# A nanobody against a bacterial DUF5318 protein

The target is a bacterial protein containing a DUF5318 domain. The binding site spans a face of strands rich in tyrosine, bordered by polar loops and a helix. All structures here are computed rather than measured, and each effect comes from comparing predicted interfaces.

Target sequence: MQRKPSDQPRAPRPTFGRSKRSQLNVIDYTLAKRALLRDAQAGLQSVNELCDAHPELMRAAKYVGEPTRSDCPVCKKDKLVLLAYVYGDRLKQENGRVWSIDTGMRMAAADPDTCCYVVEVCRSCQWNHLREAFTGRQTATG

Starting nanobody: QVQLVESGGGLVQAEGSLRLSCLVSGDVFKHSILGWYRQAPGKQREFVARINPYGATDYADSVRGRFTISKDNSKKTLYLQMGSLQPEDTAVYYCRLLDRGDYWGQGTQVTVSS

Modelled complex:
Amino acid sequence: MQRKPSDQPRAPRPTFGRSKRSQLNVIDYTLAKRALLRDAQAGLQSVNELCDAHPELMRAAKYVGEPTRSDCPVCKKDKLVLLAYVYGDRLKQENGRVWSIDTGMRMAAADPDTCCYVVEVCRSCQWNHLREAFTGRQTATG
Amino acid sequence: QVQLVESGGGLVQAEGSLRLSCLVSGDVFKHSILGWYRQAPGKQREFVARINPYGATDYADSVRGRFTISKDNSKKTLYLQMGSLQPEDTAVYYCRLLDRGDYWGQGTQVTVSS
């Protein structure tokens, strides 16, 4: 059963960081994550289907994942790591590739058509979910 | 090999509605970023809407509130529900898939008469 988008259609809401992130639009997906996990606890969503991280994401988590202190919400046996999916109109063959957070953020800052999706990943059970998105598109209103 | 096939285009009166579909071949659908773009005569191809693997959507300002992008992973189909159509929405609409490559459909014509 595929994951449902939360509260569709949903307008993204910017969340700004303190420093240089103020030049990018930030969208926070914490509430969407909590809603998904709540549905899984209620039996409305299979938890095992949420642990489906793409092999490239798993590989990147091993080598360039940014550690966190957060426990995996599913298996509770490992700490989550963060990675960046990056896409944009100019990325061609690099679209959908995974980078470190630092690299993904620099790519999004350098090109307003590039979006950096920060994803959390469990290296043990393959849980994965979006945390934040960073984009420069809001600077081109209209 | 990835192939995208759009359907659902046609002629519709202003303020009308259409739903476009894009069927995607292959096992890449679930983990891809998917989108709709359009090209009006004499203009550059422009972004309309996109949806990422986690269901997050984004829209061009010109269509926000009127168009809705969605997908069905089991059918490997991307949708664009277009409402409150205006003559300015007349264009060829293209489906796009982004997954370690950049793939386009051949497009479907949408014509909105005044």

Numbering is sequential along each chain and follows no antibody scheme. Initially, CDR1 lies by target D52, H54 and Y87, CDR2 covers target Y117, V119 and N128 to L130, and CDR3 reaches target E56, D89, N95 and R97. Replacements are always in the binder, and each variant is compared with the parent, the best design so far.

## The strand face and its rim

Y54W/D99F is expected to enhance affinity and becomes the parent. Like the tyrosine, binder W54 touches target V119, H129 and L130 and hydrogen-bonds to N128, but it also reaches target Y85 and Y117. Binder F99 rests against target H54, whereas the aspartate only grazed target N95, and the pose shifts. Broader aromatic contact plausibly helps, though neither replacement can be credited alone.

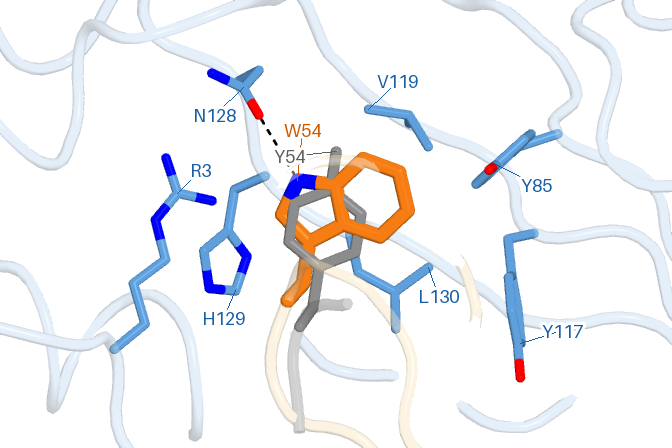
Y54W beside target Y85, Y117, V119 and N128 to L130, with the old side chain gray, the new one orange and target residues blue. Only one of the repeated predictions is pictured each time, with dashes for its possible hydrogen bonds; only those that persist from model to model count as bonds in the text.

With D102N, predicted affinity is essentially unchanged, and the parent stays. The aspartate scarcely reaches target N95, while the asparagine hydrogen-bonds to it and to the backbone of target L91. Such bonds may only repay the cost of displacing water.

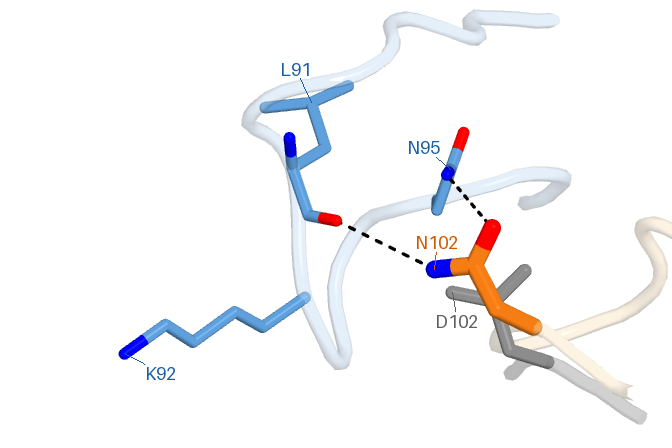
D102N with target L91, K92 and N95.

S32N/R100P is computed to be unfavorable. Binder R100 lay along target E56 and R97, with a salt bridge to the former and a backbone hydrogen bond to target G96. Proline, lacking both charge and an amide hydrogen, keeps none of this, and the pose shifts. Binder position 32 gives up only a faint touch on target Y85, so the proline is the likelier cause.

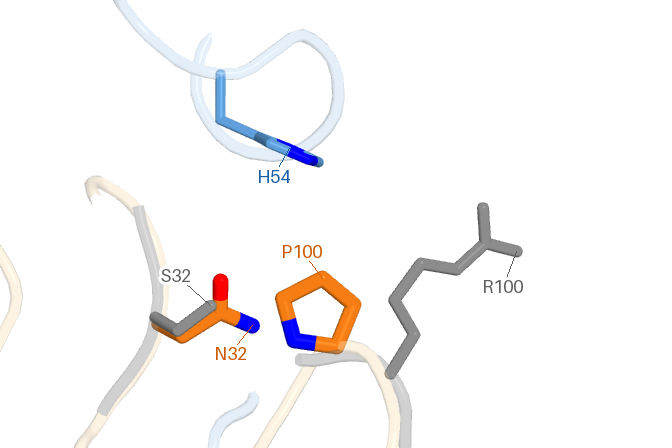
S32N/R100P near target H54, with the old binder laid onto the new pose.

I51L leaves the modelled interaction about as strong as before and is not kept. Neither side chain makes a lasting target contact, which probably explains the indifference.

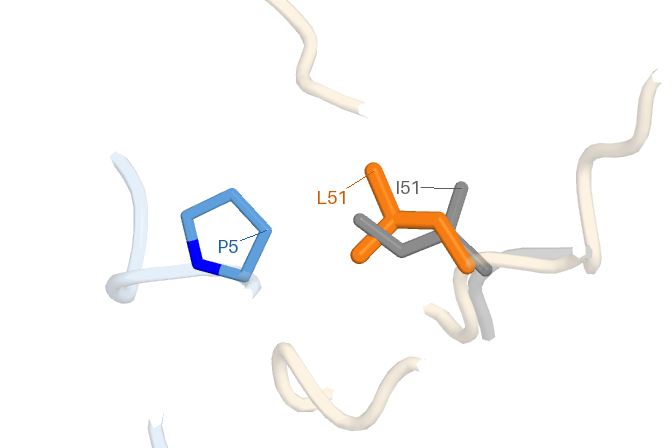
I51L with target P5.

## CDR2 and the neighboring loops

For W54V/F99L, predicted affinity decreases sharply. No reliable pose emerges, so only the parent's contacts offer clues. Valine is probably too short to span the patch from target Y85 to L130 and has no side-chain donor for N128, while leucine removes the ring that met target H54.

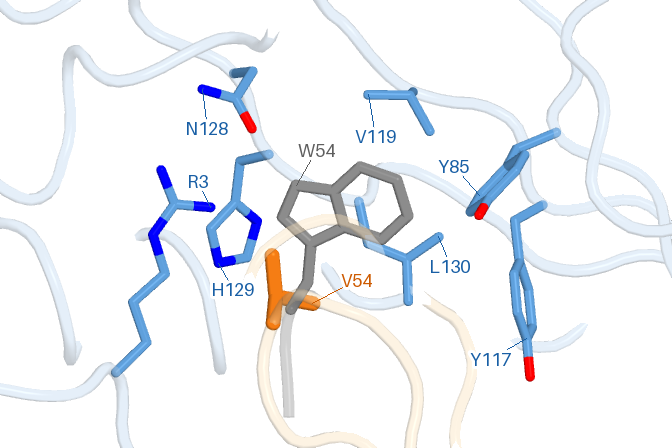
W54V laid onto the parent's pose, among target Y85, Y117, V119 and N128 to L130.

H31D/W54Y is expected to reduce affinity greatly, again without a dependable pose. Binder H31 lay against target H54, so an aspartate there would approach the acidic target residues D52 and E56. Tyrosine at binder position 54 supported a pose in the starting design, which suggests that charge repulsion adds to the cost of the smaller ring.

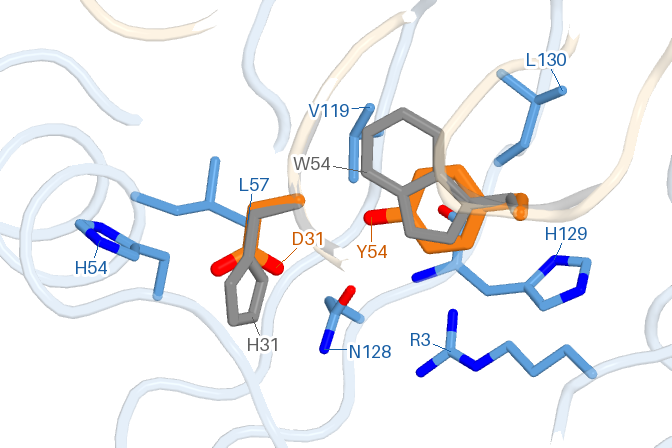
H31D/W54Y laid onto the parent's pose, with target H54, V119 and N128 to L130.

The modelled interaction gets much weaker with P53Y/L98F/D102Y, and the binder cannot be placed with confidence. In the parent, binder P53 touches target Y85, binder L98 meets target N95, and binder D102 skims that same asparagine. Large rings may crowd these positions, but their individual effects are unknown.

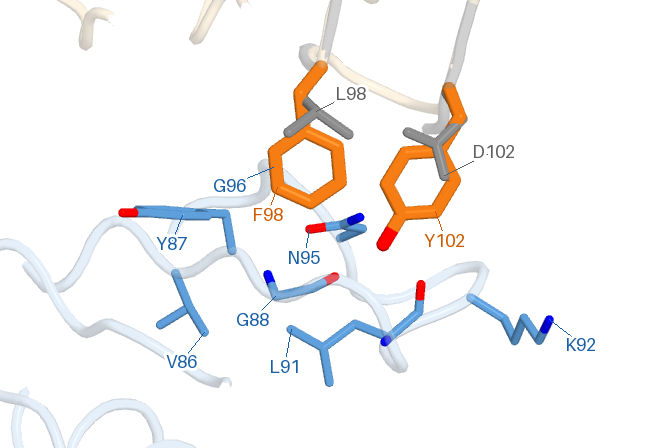
L98F/D102Y laid onto the parent's pose, near target Y87, G88, L91 and N95.

## CDR1 and CDR3 around target E56

R100W is computed to be favorable and gives the next parent. The salt bridge to target E56 goes, but so does the like-charge encounter with target R97. Tryptophan lies against both residues, extends to target V98 and preserves the backbone bond to target G96. In this setting, a broad neutral ring seems to suit a surface of mixed charge.

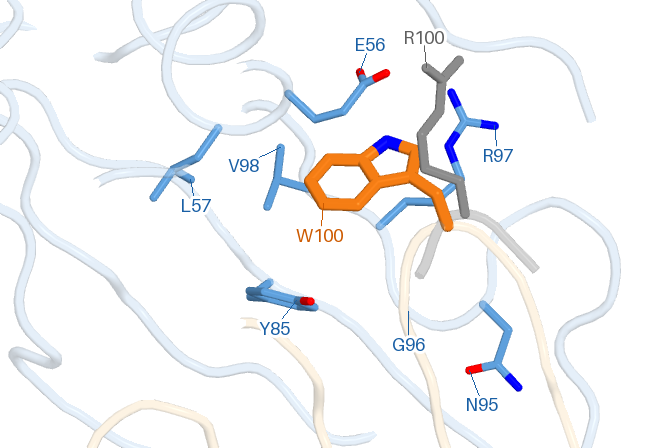
R100W with target E56, G96, R97 and V98.

Predicted affinity decreases with I33L/W100R/D102N. Binder I33 touched target Y85, Y87 and Y117, but in the shifted pose leucine retains only Y87. Arginine regains the bridge to target E56 along with its closeness to R97, and binder position 102 loses a hydrogen bond to target N95. Thinner coverage of the tyrosines and the loss of the tryptophan may both matter.

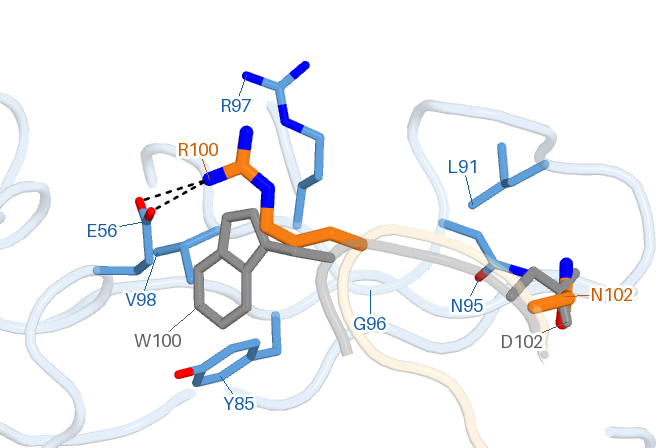
W100R/D102N with target E56, L91, N95, R97 and V98.

H31R/I33L/D102N is also expected to reduce affinity. Binder R31 gains a hydrogen bond to target H54 but drops the histidine's contact with target D52 and forms no salt bridge. Binder L33 misses target Y85, and binder N102 lacks the aspartate's bond to target N95. The losses apparently outweigh the gain.

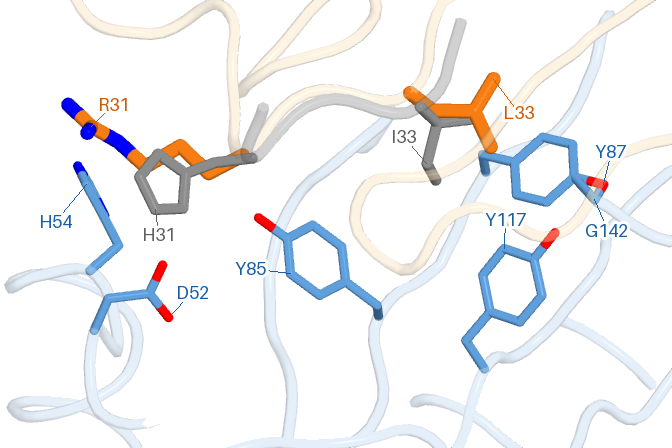
H31R/I33L with target D52, H54, Y85, Y87 and Y117.

With H31R/I33L/W100R, predicted affinity increases, and this variant becomes the parent. The pose shifts, and binder R31 now forms a salt bridge with target E56, a side-chain hydrogen bond with H54 and a backbone bond with Y87. Binder R100 also pairs with target E56, without pressing on R97, while binder L33 covers target Y87 and Y117. Each replacement has already appeared in an unfavorable variant, so the benefit seems to lie in the combination, perhaps in a pose that lets both arginines share the glutamate.

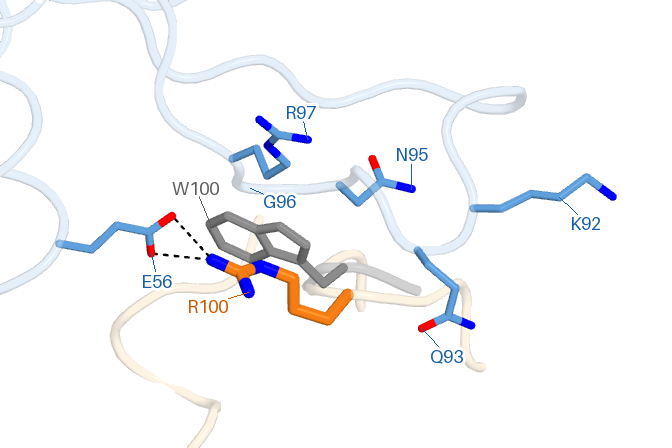
W100R with target E56, N95, G96 and R97, the old binder laid onto the new pose.

The modelled interaction gets weaker with R31V/R50K. Binder V31 still touches target H54 and keeps the backbone bond to Y87, but loses the arginine's bond to H54 and bridge to E56. Binder position 50 is marginal with either side chain, so the missing polar contacts of R31 are the more probable explanation.

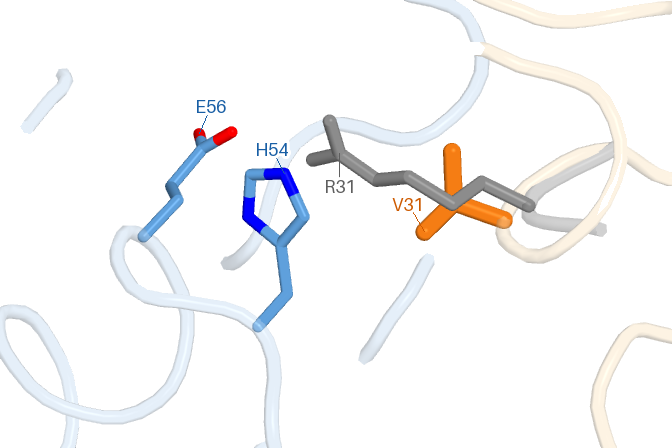
R31V with target H54 and E56.

## The three loops across the site

L33V/W54V/R100Y is computed to be strongly unfavorable, and the binder adopts another pose. Binder V54 touches only target Y29 and L130, abandoning most of the tryptophan's patch. Binder V33 still reaches the target tyrosines, and binder Y100 trades the salt bridge for hydrogen bonds to the backbone of target E56 and L57. Both variants with valine at binder position 54 fare very poorly, consistent with a need for a large ring.

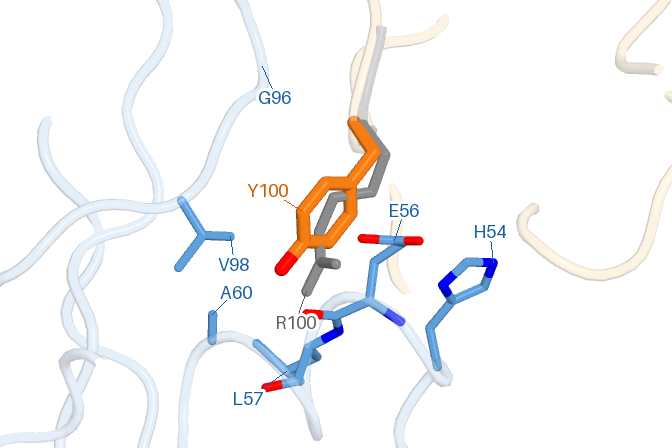
R100Y with target E56, L57, G96 and V98, the old binder laid onto the new pose.

L98V/R100W is expected to reduce affinity greatly. The valine at binder position 98 no longer reaches target G88, and binder W100 lies against target E56 and R97 without a salt bridge. As the pose shifts, binder R31 loses its bonds to target H54, E56 and Y87. The tryptophan that was favorable alongside binder H31 may be incompatible with R31, although the valine could also be responsible.

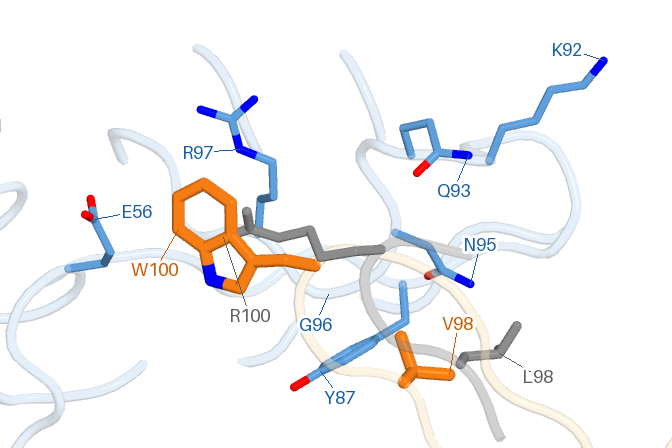
L98V/R100W with target E56, Y87, N95 and R97.

Predicted affinity decreases steeply for N52F/L98I. In a different pose, binder F52 just brushes target H129, whereas the asparagine lay on target Y117. Binder position 98 leaves target Y87, G88 and N95 for target A32. Added bulk in CDR2 or branching near the CDR3 backbone may spoil the original fit.

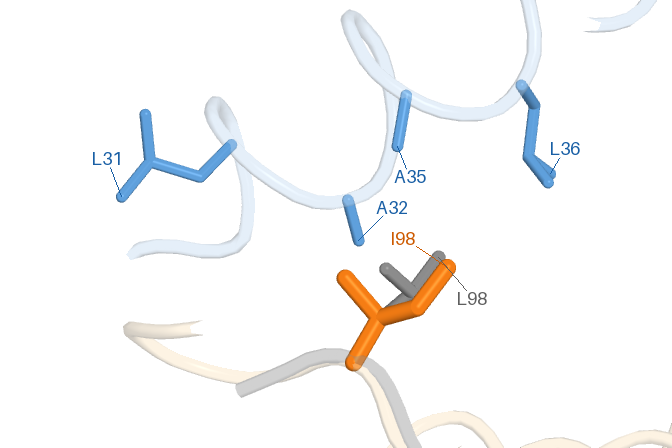
L98I with target L31, A32, A35 and L36, the old binder laid onto the new pose.

With R31K/L33K/F99Y, the modelled interaction gets far weaker and the binder relocates. Binder K33 leaves target Y87 and Y117 to pair with target D52. Binder K31 and Y99 end up by target A32, giving up the contacts with target H54, E56 and G96. The cost of burying a charge against the tyrosines is one plausible cause.

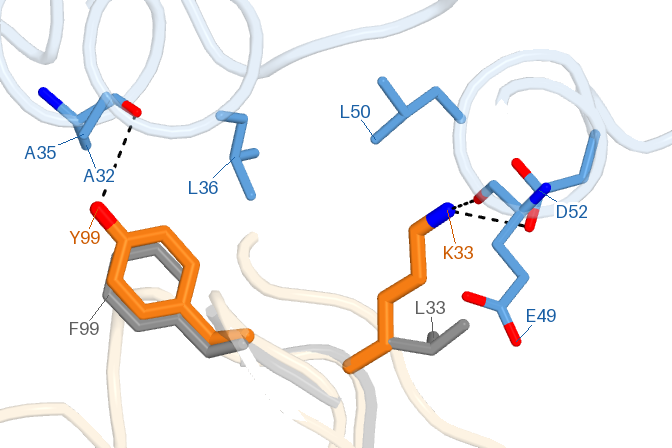
L33K/F99Y with target A32, L36, E49 and D52, the old binder laid onto the new pose.

R31Y/S32G/D58E is computed to be unfavorable. Like valine, binder Y31 maintains contact with target H54 but forfeits the hydrogen bond to it and the bridge to E56. Binder positions 32 and 58 have little or no target contact before or after, which again points to the arginine.

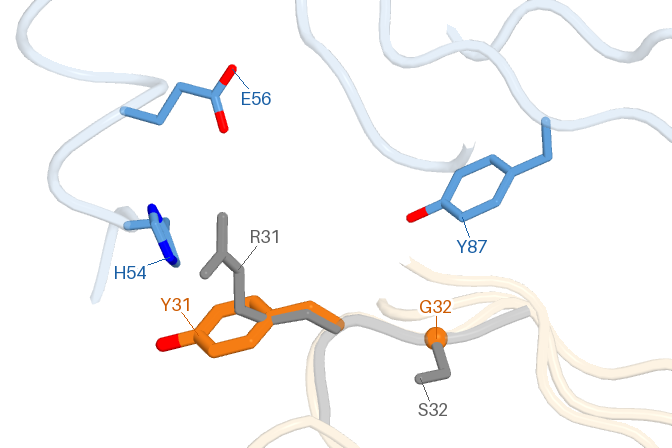
R31Y/S32G with target H54, E56 and Y87.

## What the target wants from a binder

The best design carries H31R/I33L/Y54W/D99F, and its predicted affinity is far higher than that of the starting nanobody.

Final nanobody: QVQLVESGGGLVQAEGSLRLSCLVSGDVFKRSLLGWYRQAPGKQREFVARINPWGATDYADSVRGRFTISKDNSKKTLYLQMGSLQPEDTAVYYCRLLFRGDYWGQGTQVTVSS

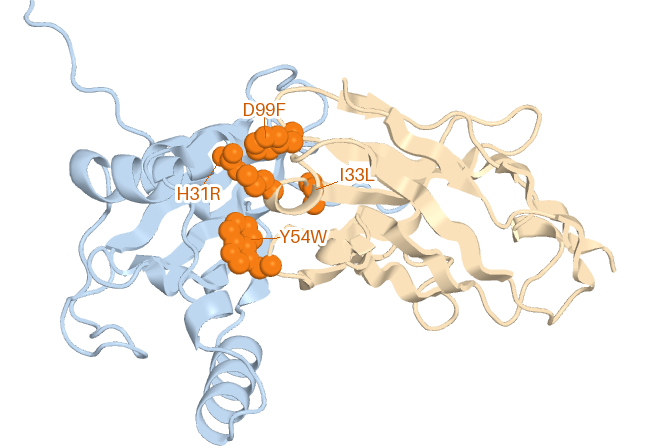
The final complex, with the target pale blue, the binder pale orange and side chains that differ from the start as orange spheres.

On the strand face, the predictions favor tryptophan at binder position 54, spanning the patch from target Y85 to L130 and hydrogen-bonding to N128. They also favor aliphatic side chains beside target Y87, here binder L33 and L98, with compact N52 and P53 nearby. Binder F99 is part of this design, though its contribution is never isolated.

At the acidic rim, the predictions favor binder R31 and R100 together around target E56, while the unvaried binder K30 and R96 pair with target D52 and D89. Tryptophan at binder position 100 is favorable only in the earlier setting with H31 and I33. The conservative single replacements at binder positions 51 and 102 make little difference.

The predictions disfavor variants that shrink binder position 54, alter L98, put an acid at 31, lysine at 33 or proline at 100, or add rings at 52 or 53. These warnings all come from combined replacements, so they are firmest where several variants agree, as at binder positions 54 and 98.